# A helical minibinder for a Geomicrobium DNA glycosylase

This site on a putative 3-methyladenine DNA glycosylase from Geomicrobium mixes charged side chains with aromatic and aliphatic ones. The chemical problem is to cover the nonpolar surface without stranding polar groups away from both water and a partner. Our 70-residue minibinder meets it with helices 1 and 2. Structures and binding changes alike come from a computational model, and none is measured.

Target sequence: MLPRTFYERPTLDVAPELIGKVLTIIHDDGTHLKGRIVEVEAYIGPNDQASHTYGGKQTVRNQSMFKQGGTAYVYIIYGLHHCMNVVTRGAGKPEGVLIRAVEPLEGIESMSKQRYGKPIEDLTRRERLNLTNGPGKFGQAFGISRDEMDGHDFCSSTLFLEDGERGTVLRSKRIGIPNSGEAKEYLWRFYEANNPYVSKHPNETE

Starting binder: GVLEKLEEILKALKEALKEAEKLKEKAYEAAYEGLGEEFRDLYYFLDFAIDRIGSAIDKVEALIKKAKNQ

Predicted complex (target, then binder):
Amino acid sequence: MLPRTFYERPTLDVAPELIGKVLTIIHDDGTHLKGRIVEVEAYIGPNDQASHTYGGKQTVRNQSMFKQGGTAYVYIIYGLHHCMNVVTRGAGKPEGVLIRAVEPLEGIESMSKQRYGKPIEDLTRRERLNLTNGPGKFGQAFGISRDEMDGHDFCSSTLFLEDGERGTVLRSKRIGIPNSGEAKEYLWRFYEANNPYVSKHPNETE
Amino acid sequence: GVLEKLEEILKALKEALKEAEKLKEKAYEAAYEGLGEEFRDLYYFLDFAIDRIGSAIDKVEALIKKAKNQ
Repeated sequence: MLPRTFYERPTLDVAPELIGKVLTIIHDDGTHLKGRIVEVEAYIGPNDQASHTYGGKQTVRNQSMFKQGGTAYVYIIYGLHHCMNVVTRGAGKPEGVLIRAVEPLEGIESMSKQRYGKPIEDLTRRERLNLTNGPGKFGQAFGISRDEMDGHDFCSSTLFLEDGERGTVLRSKRIGIPNSGEAKEYLWRFYEANNPYVSKHPNETE
Repeated sequence: GVLEKLEEILKALKEALKEAEKLKEKAYEAAYEGLGEEFRDLYYFLDFAIDRIGSAIDKVEALIKKAKNQ
């Protein structure tokens, strides 16, 4: 289990180091899920136009971003899809890292059911790779919900990261960020080279 | 016959996939132009839609293969 001091460091140091870490989630019903993180994006808070905390604004939606490092910040897209972030730095410094994709390791039957409503043996190769190759897809596969997990501690027995195997880390511009000004040019997306679970986007080359 | 109808559906699904990818790109561009957060959300919804169209293509291709081997 990674200690709180891992998360309470500069966001741009934490983000690339998250690549290769193994995420464990244990739900109340005992479902045990693991995924190795292969793609993330850093959000630098008040001075980052792409961040939910741009300008230092604190809203009902983003309260968890102002808590201690290692806090989960979970938000909903269109009331349907959940995205999970790891808060970095320390309390009152609203910066974090969005988990965009994982390589599934354990609980894949549950992921298959959540994503496609069928057993893993009935998935095509396309569907197998699409289980977790995007932030909303990862959230759906892992059963991530705002009600259960927003504000939850990554230093807990039911949500935590551990060291794992790590390949070559690459960086690029962040994906499709709105109202971002110069921030859209920053190379604050980090991903593992040659990993098939990394999300695919227009005009992206490795 | 069955095979002819399946091949017609496959062609239409492949065209739909291509168009959905173009629409996803347009949503991406609109988000970059600062036209609103809803365009980033639309980008992700279209990504989910593309995933489902892909599953349909895989299913129809399997049915065509089965029909040709029977």

Each trial modifies the current lead, initially the starting binder, and is compared with it.

## The helix 1 rim and the Arg115 patch

Introduced into the binder, K24I gives a lower predicted affinity. Lys24, on helix 1, only grazes target Lys200 and Pro202, yet the isoleucine variant has no reliable placement on the target. Such slight contacts do not explain the result.

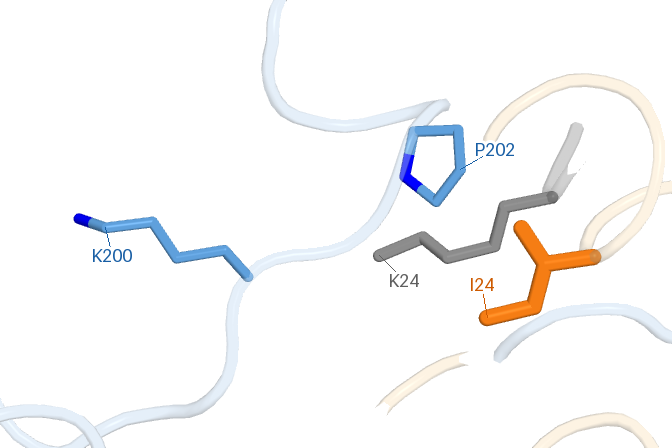
K24I beside target Lys200 and Pro202, with the old side chain gray, the new one orange and target residues blue. The close-ups each come from a single predicted structure, whose polar contacts are dashed; the description keeps to bonds found in a majority of the models.

On a quick pass, R52H seems to hurt predicted binding. Arg52, on helix 2, rests against target Tyr116 and hydrogen-bonds to the backbone of target Arg115, despite their shared positive charge. The histidine variant cannot be placed with confidence. A shorter side chain may lack the reach for these contacts.

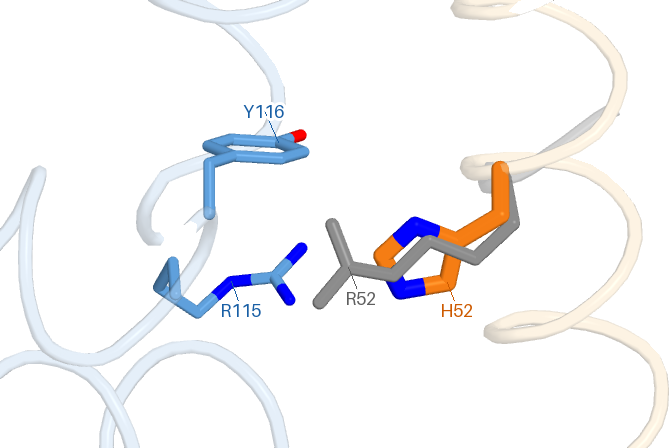
R52H with target Arg115 and Tyr116.

The model says D51E weakens the interface. Binder Asp51 forms a salt bridge with target Arg115, and both hydrogen-bonds to and lies against target Tyr116 and Asn130. Glutamate keeps the charge, but no dependable pose emerges, suggesting that one extra methylene puts the carboxylate out of register. The starting binder remains the current lead.

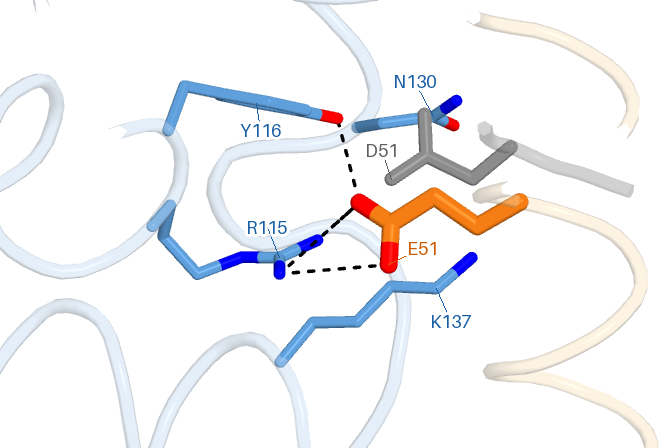
D51E among target Arg115, Tyr116, Asn130 and Lys137.

## The surface around Arg100

The computed outcome of Y44V is a more stable complex. Tyr44, on helix 2, hydrogen-bonds to target Arg100 and touches Pro135, whereas valine sits against target Ile77, a natural nonpolar partner.

The binder also shifts. Its Tyr28 gains a hydrogen bond to target Glu41, its Arg40 gains one to the Ala50 backbone, and its Asp41 pairs with Arg61, while contacts with target Gly176 and Pro178 lapse. Removing the bulky ring plausibly lets the helices settle differently. Y44V enters the current lead.

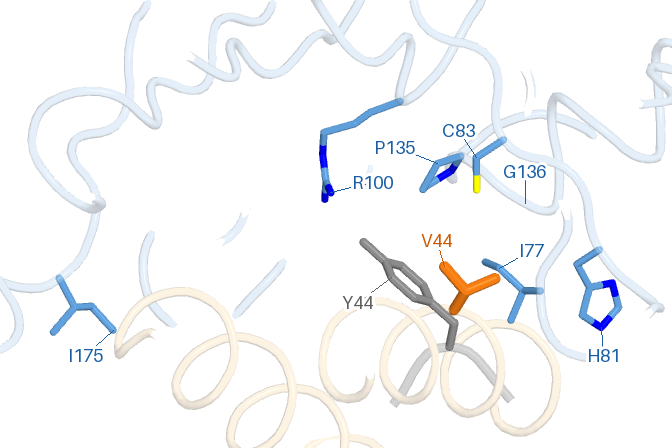
Y44V with nearby target residues including Ile77, Arg100 and Pro135.

With Y28F in the binder, predicted affinity is compromised. Phenylalanine keeps this helix 1 position against target His201 but lacks the hydroxyl that bonds to target Glu41. That lost bond is the likely cost, although binder Asp58 also moves near the like-charged target Glu127.

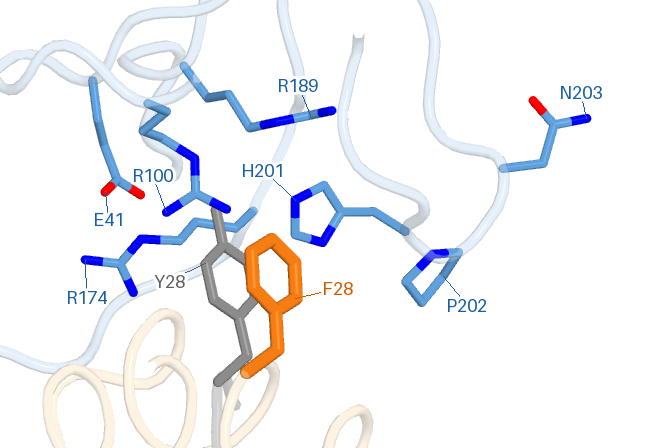
Y28F near target Glu41, Arg100 and His201.

At first look, Y43E helps modelled binding. In the current lead, binder Tyr43 on helix 2 hydrogen-bonds to target Arg100, and glutamate turns that contact into a salt bridge. Charge pairing probably outweighs the loss of packing between binder Asp51 and target Asn130. Y43E is carried forward alongside Y44V.

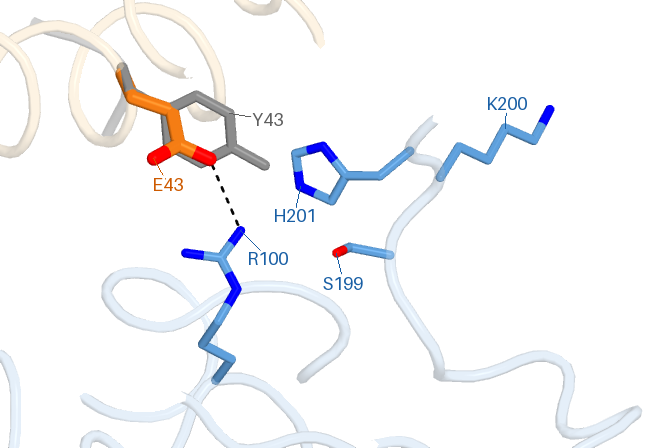
Y43E beside target Arg100, Lys200 and His201.

According to the model, E38L/E43K greatly weakens the interface. Binder Lys43 gives up the salt bridge to target Arg100 and lies against Gly176 instead. Binder Glu38 only brushes target Tyr78, while Leu38 makes a backbone hydrogen bond to it. The pose moves, and binder Tyr28 loses its bond to target Glu41. Reversing the charge beside an arginine is the obvious suspect, but neither change is tested alone.

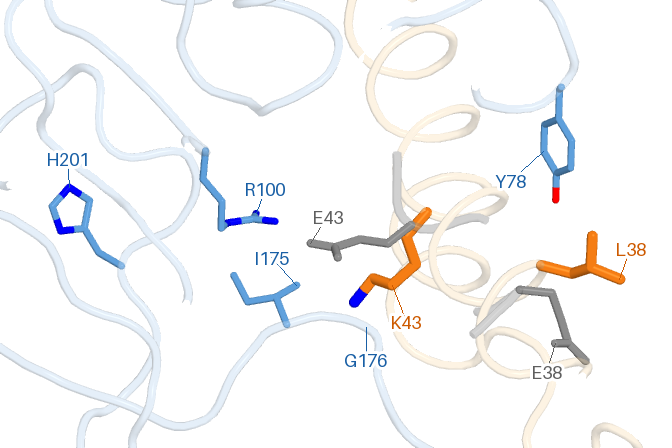
E38L/E43K with target Tyr78, Arg100 and Gly176.

Y28F/R40K is predicted to destabilize the complex. Binder Phe28 again cannot bond to target Glu41. On helix 2, Lys40 forms a salt bridge with that glutamate and keeps the arginine's contacts with target Tyr43, but loses the Ala50 backbone bond and sits near positive Arg100. Since Y28F is unfavorable alone in an earlier lead, the lysine's own effect is unclear.

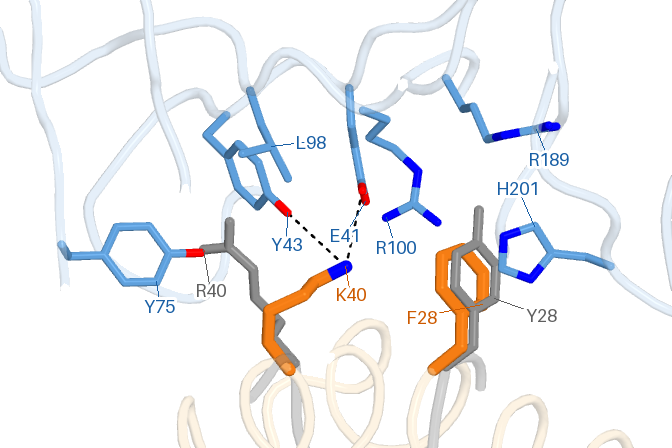
Y28F/R40K with target Glu41, Tyr43, Arg100 and His201.

The binder carrying E33R/R40D has a reduced computed affinity. Glu33, on helix 1, touches target Ile177, but arginine there finds no lasting partner. Binder Asp40 pairs with target Arg174 at the expense of the contacts to target Tyr43 and Ala50. The new salt bridge apparently does not repay the combined losses, and the current lead stays Y43E/Y44V.

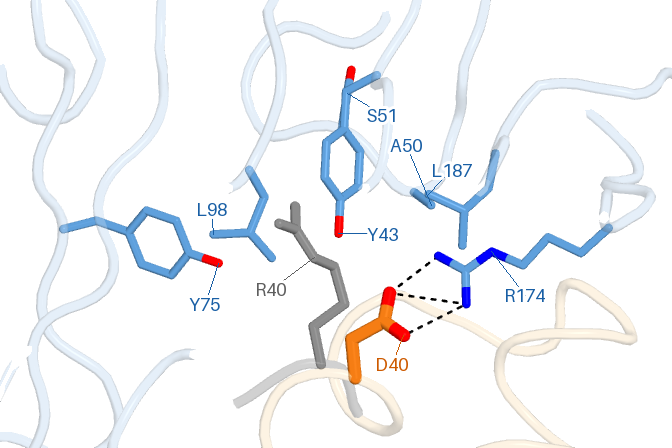
The R40D change with target Tyr43, Ala50 and Arg174.

## The polar network along helix 2

A quick pass on D51N/D58T predicts much poorer binding. Binder Asp51 holds its network with target Arg115, Tyr116 and Asn130, while Asp58, two turns on, hydrogen-bonds to Thr124 and pairs with Arg126. The variant has no trustworthy pose. Neutralizing both acids removes the charge needed for either salt bridge, a plausible cause, though the blame cannot be divided.

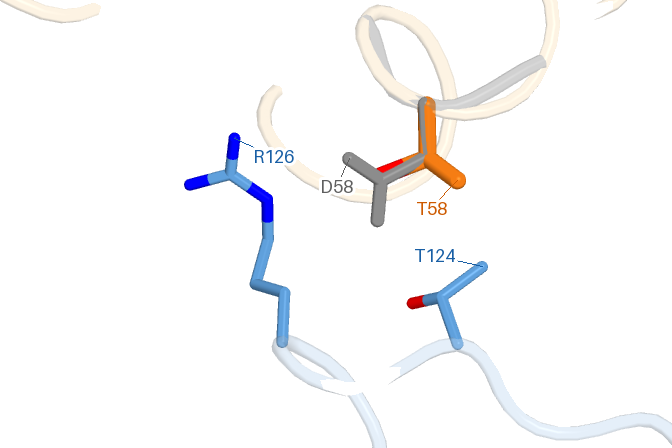
D58T near target Thr124 and Arg126, with the variant laid onto the earlier design's pose.

The model has D51R weakening the interface severely. A long cation replaces the compact anion facing target Arg115, and again no convincing placement is found. Repulsion and crowding may both contribute. Together with D51E, this suggests that binder position 51 needs aspartate's length as well as its charge.

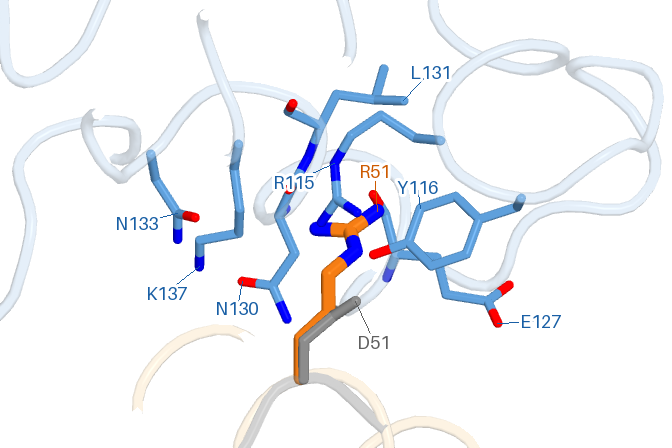
D51R near target Arg115, Tyr116 and Asn130, with the variant laid onto the earlier design's pose.

## Helix 1 and the adjoining end of helix 2

The predicted outcome of Y32Q/D41N is a stabilized complex. Binder Tyr32 hydrogen-bonds to target Glu41 and Arg174 and lies against Ala50, Arg174 and Leu187, whereas glutamine makes only glancing contacts. Binder Asn41 stays against target Ile77 and Tyr78 but loses the aspartate's salt bridge to Arg61.

Both positions give up interactions, so their own contacts do not explain the gain. It may arise nearby, where binder Tyr28 switches its hydrogen bond from target Glu41 to Glu204 and binder Glu25 settles against His201. Neither change can be credited alone, and both join the current lead.

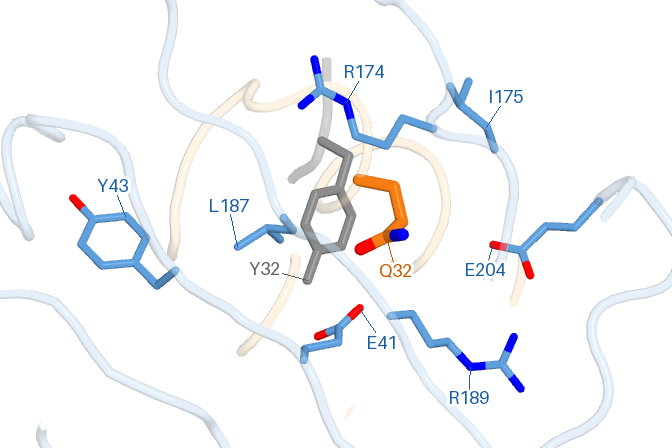
The Y32Q change with target Glu41, Arg174, Leu187 and Glu204.

Introducing Y28F/E33D lowers the expected affinity. Binder Phe28 still lies against target Arg100, Arg189 and His201, but loses both the hydrogen bond and the packing with Glu204. The shorter Asp33 hardly reaches target Ile175, which Glu33 rests on. The bond between binder Glu38 and target Tyr78 also disappears.

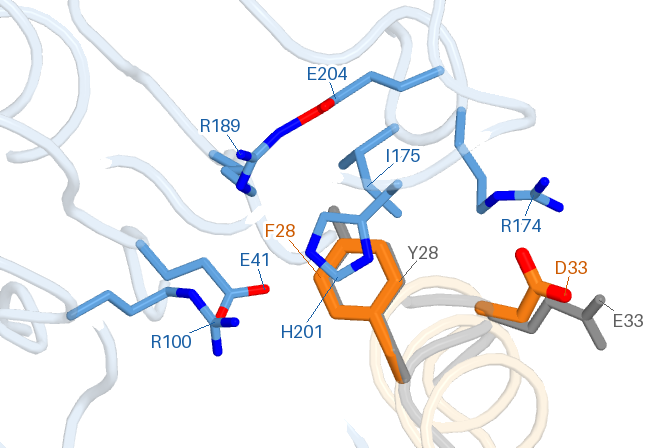
Y28F/E33D with target Arg100, Ile175, Arg189, His201 and Glu204.

Taken alone, E33D looks roughly neutral for predicted binding. Aspartate trades the packing on target Ile175 for faint contacts with Arg174 and Ile177, so that packing seems to matter little. This points to Y28F, and probably its missing hydroxyl, as the cost in the previous trial. The current lead keeps Glu33.

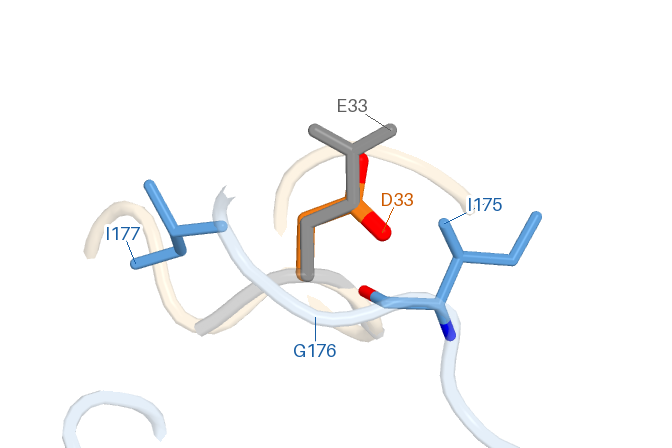
E33D beside target Ile175, Gly176 and Ile177.

## The middle of helix 2

The model says F48N sharply weakens the interface. Binder Phe48 spreads across target His81, Gly136, Lys137 and Gln140, while asparagine reaches only His81. A small polar amide presumably cannot replace the broad surface that the ring buries, and a few new contacts elsewhere do not compensate.

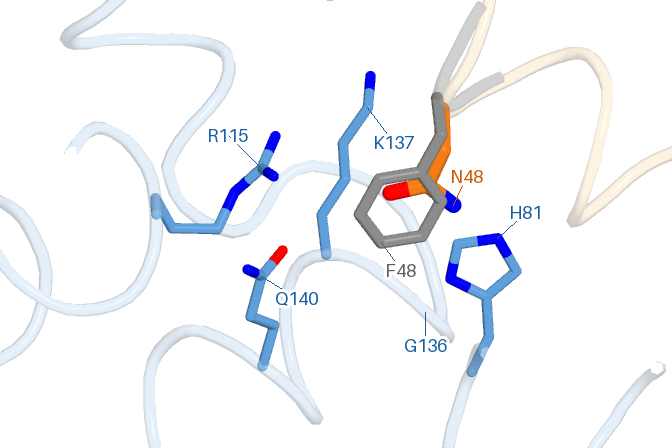
F48N with target His81, Gly136, Lys137 and Gln140.

For R52D, the computed outcome is a less stable complex. Aspartate removes the like-charge pairing of binder Arg52 with target Arg115, but it also leaves Tyr116 and holds no consistent contact. As with R52H, the inference is that arginine's reach to the tyrosine matters more than the nearby repulsion.

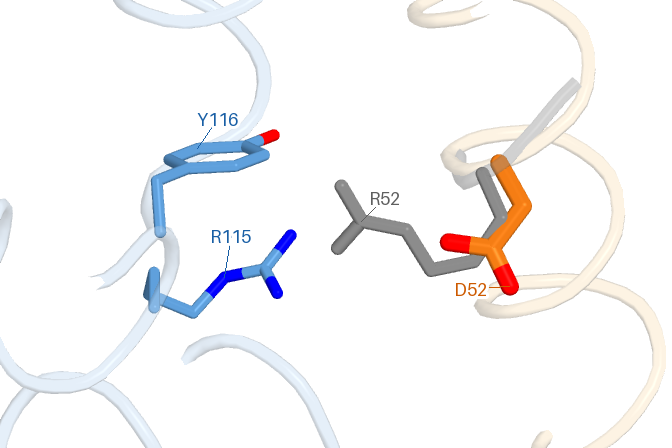
R52D with target Arg115 and Tyr116.

## What the target wants

The best design overall is Y32Q/D41N/Y43E/Y44V. Its interface is modelled with confidence, and its predicted binding is far better than that of the starting binder.

Final binder: GVLEKLEEILKALKEALKEAEKLKEKAYEAAQEGLGEEFRNLEVFLDFAIDRIGSAIDKVEALIKKAKNQ

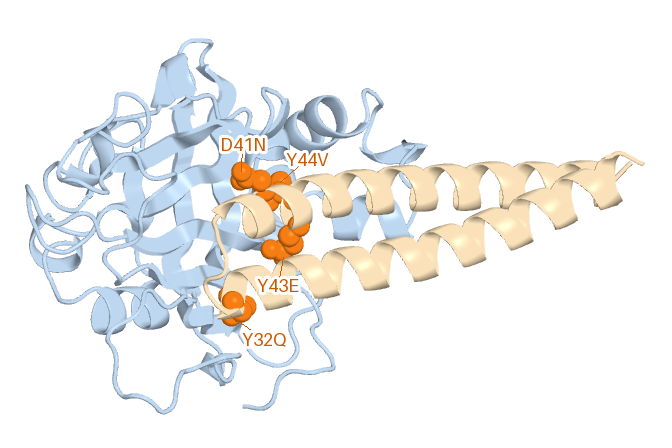
The whole final complex, with the target pale blue, the binder pale orange and side chains that differ from the start as orange spheres.

The predictions favor a helix 2 that sets acids against the target's basic residues. The clearest cases are binder Asp51 at Arg115 and binder Glu43 at Arg100. Binder Asp47 and Asp58 also pair with target Lys137 and Arg126, though neither is tested alone. Among these charges, the favored binder residues are a compact valine at 44 against Ile77, a broad phenylalanine at 48 and a long arginine at 52 reaching Tyr116.

On helix 1, the predictions favor tyrosine at 28, with its hydroxyl bonded to a target glutamate. Binder Gln32 and Asn41 are supported only as a pair, and position 33 accepts either acid.

They argue against lengthening or reversing the charge of binder Asp51, shrinking Phe48 or Arg52, removing the Tyr28 hydroxyl, putting isoleucine at 24 and, less certainly, placing a cation at 43.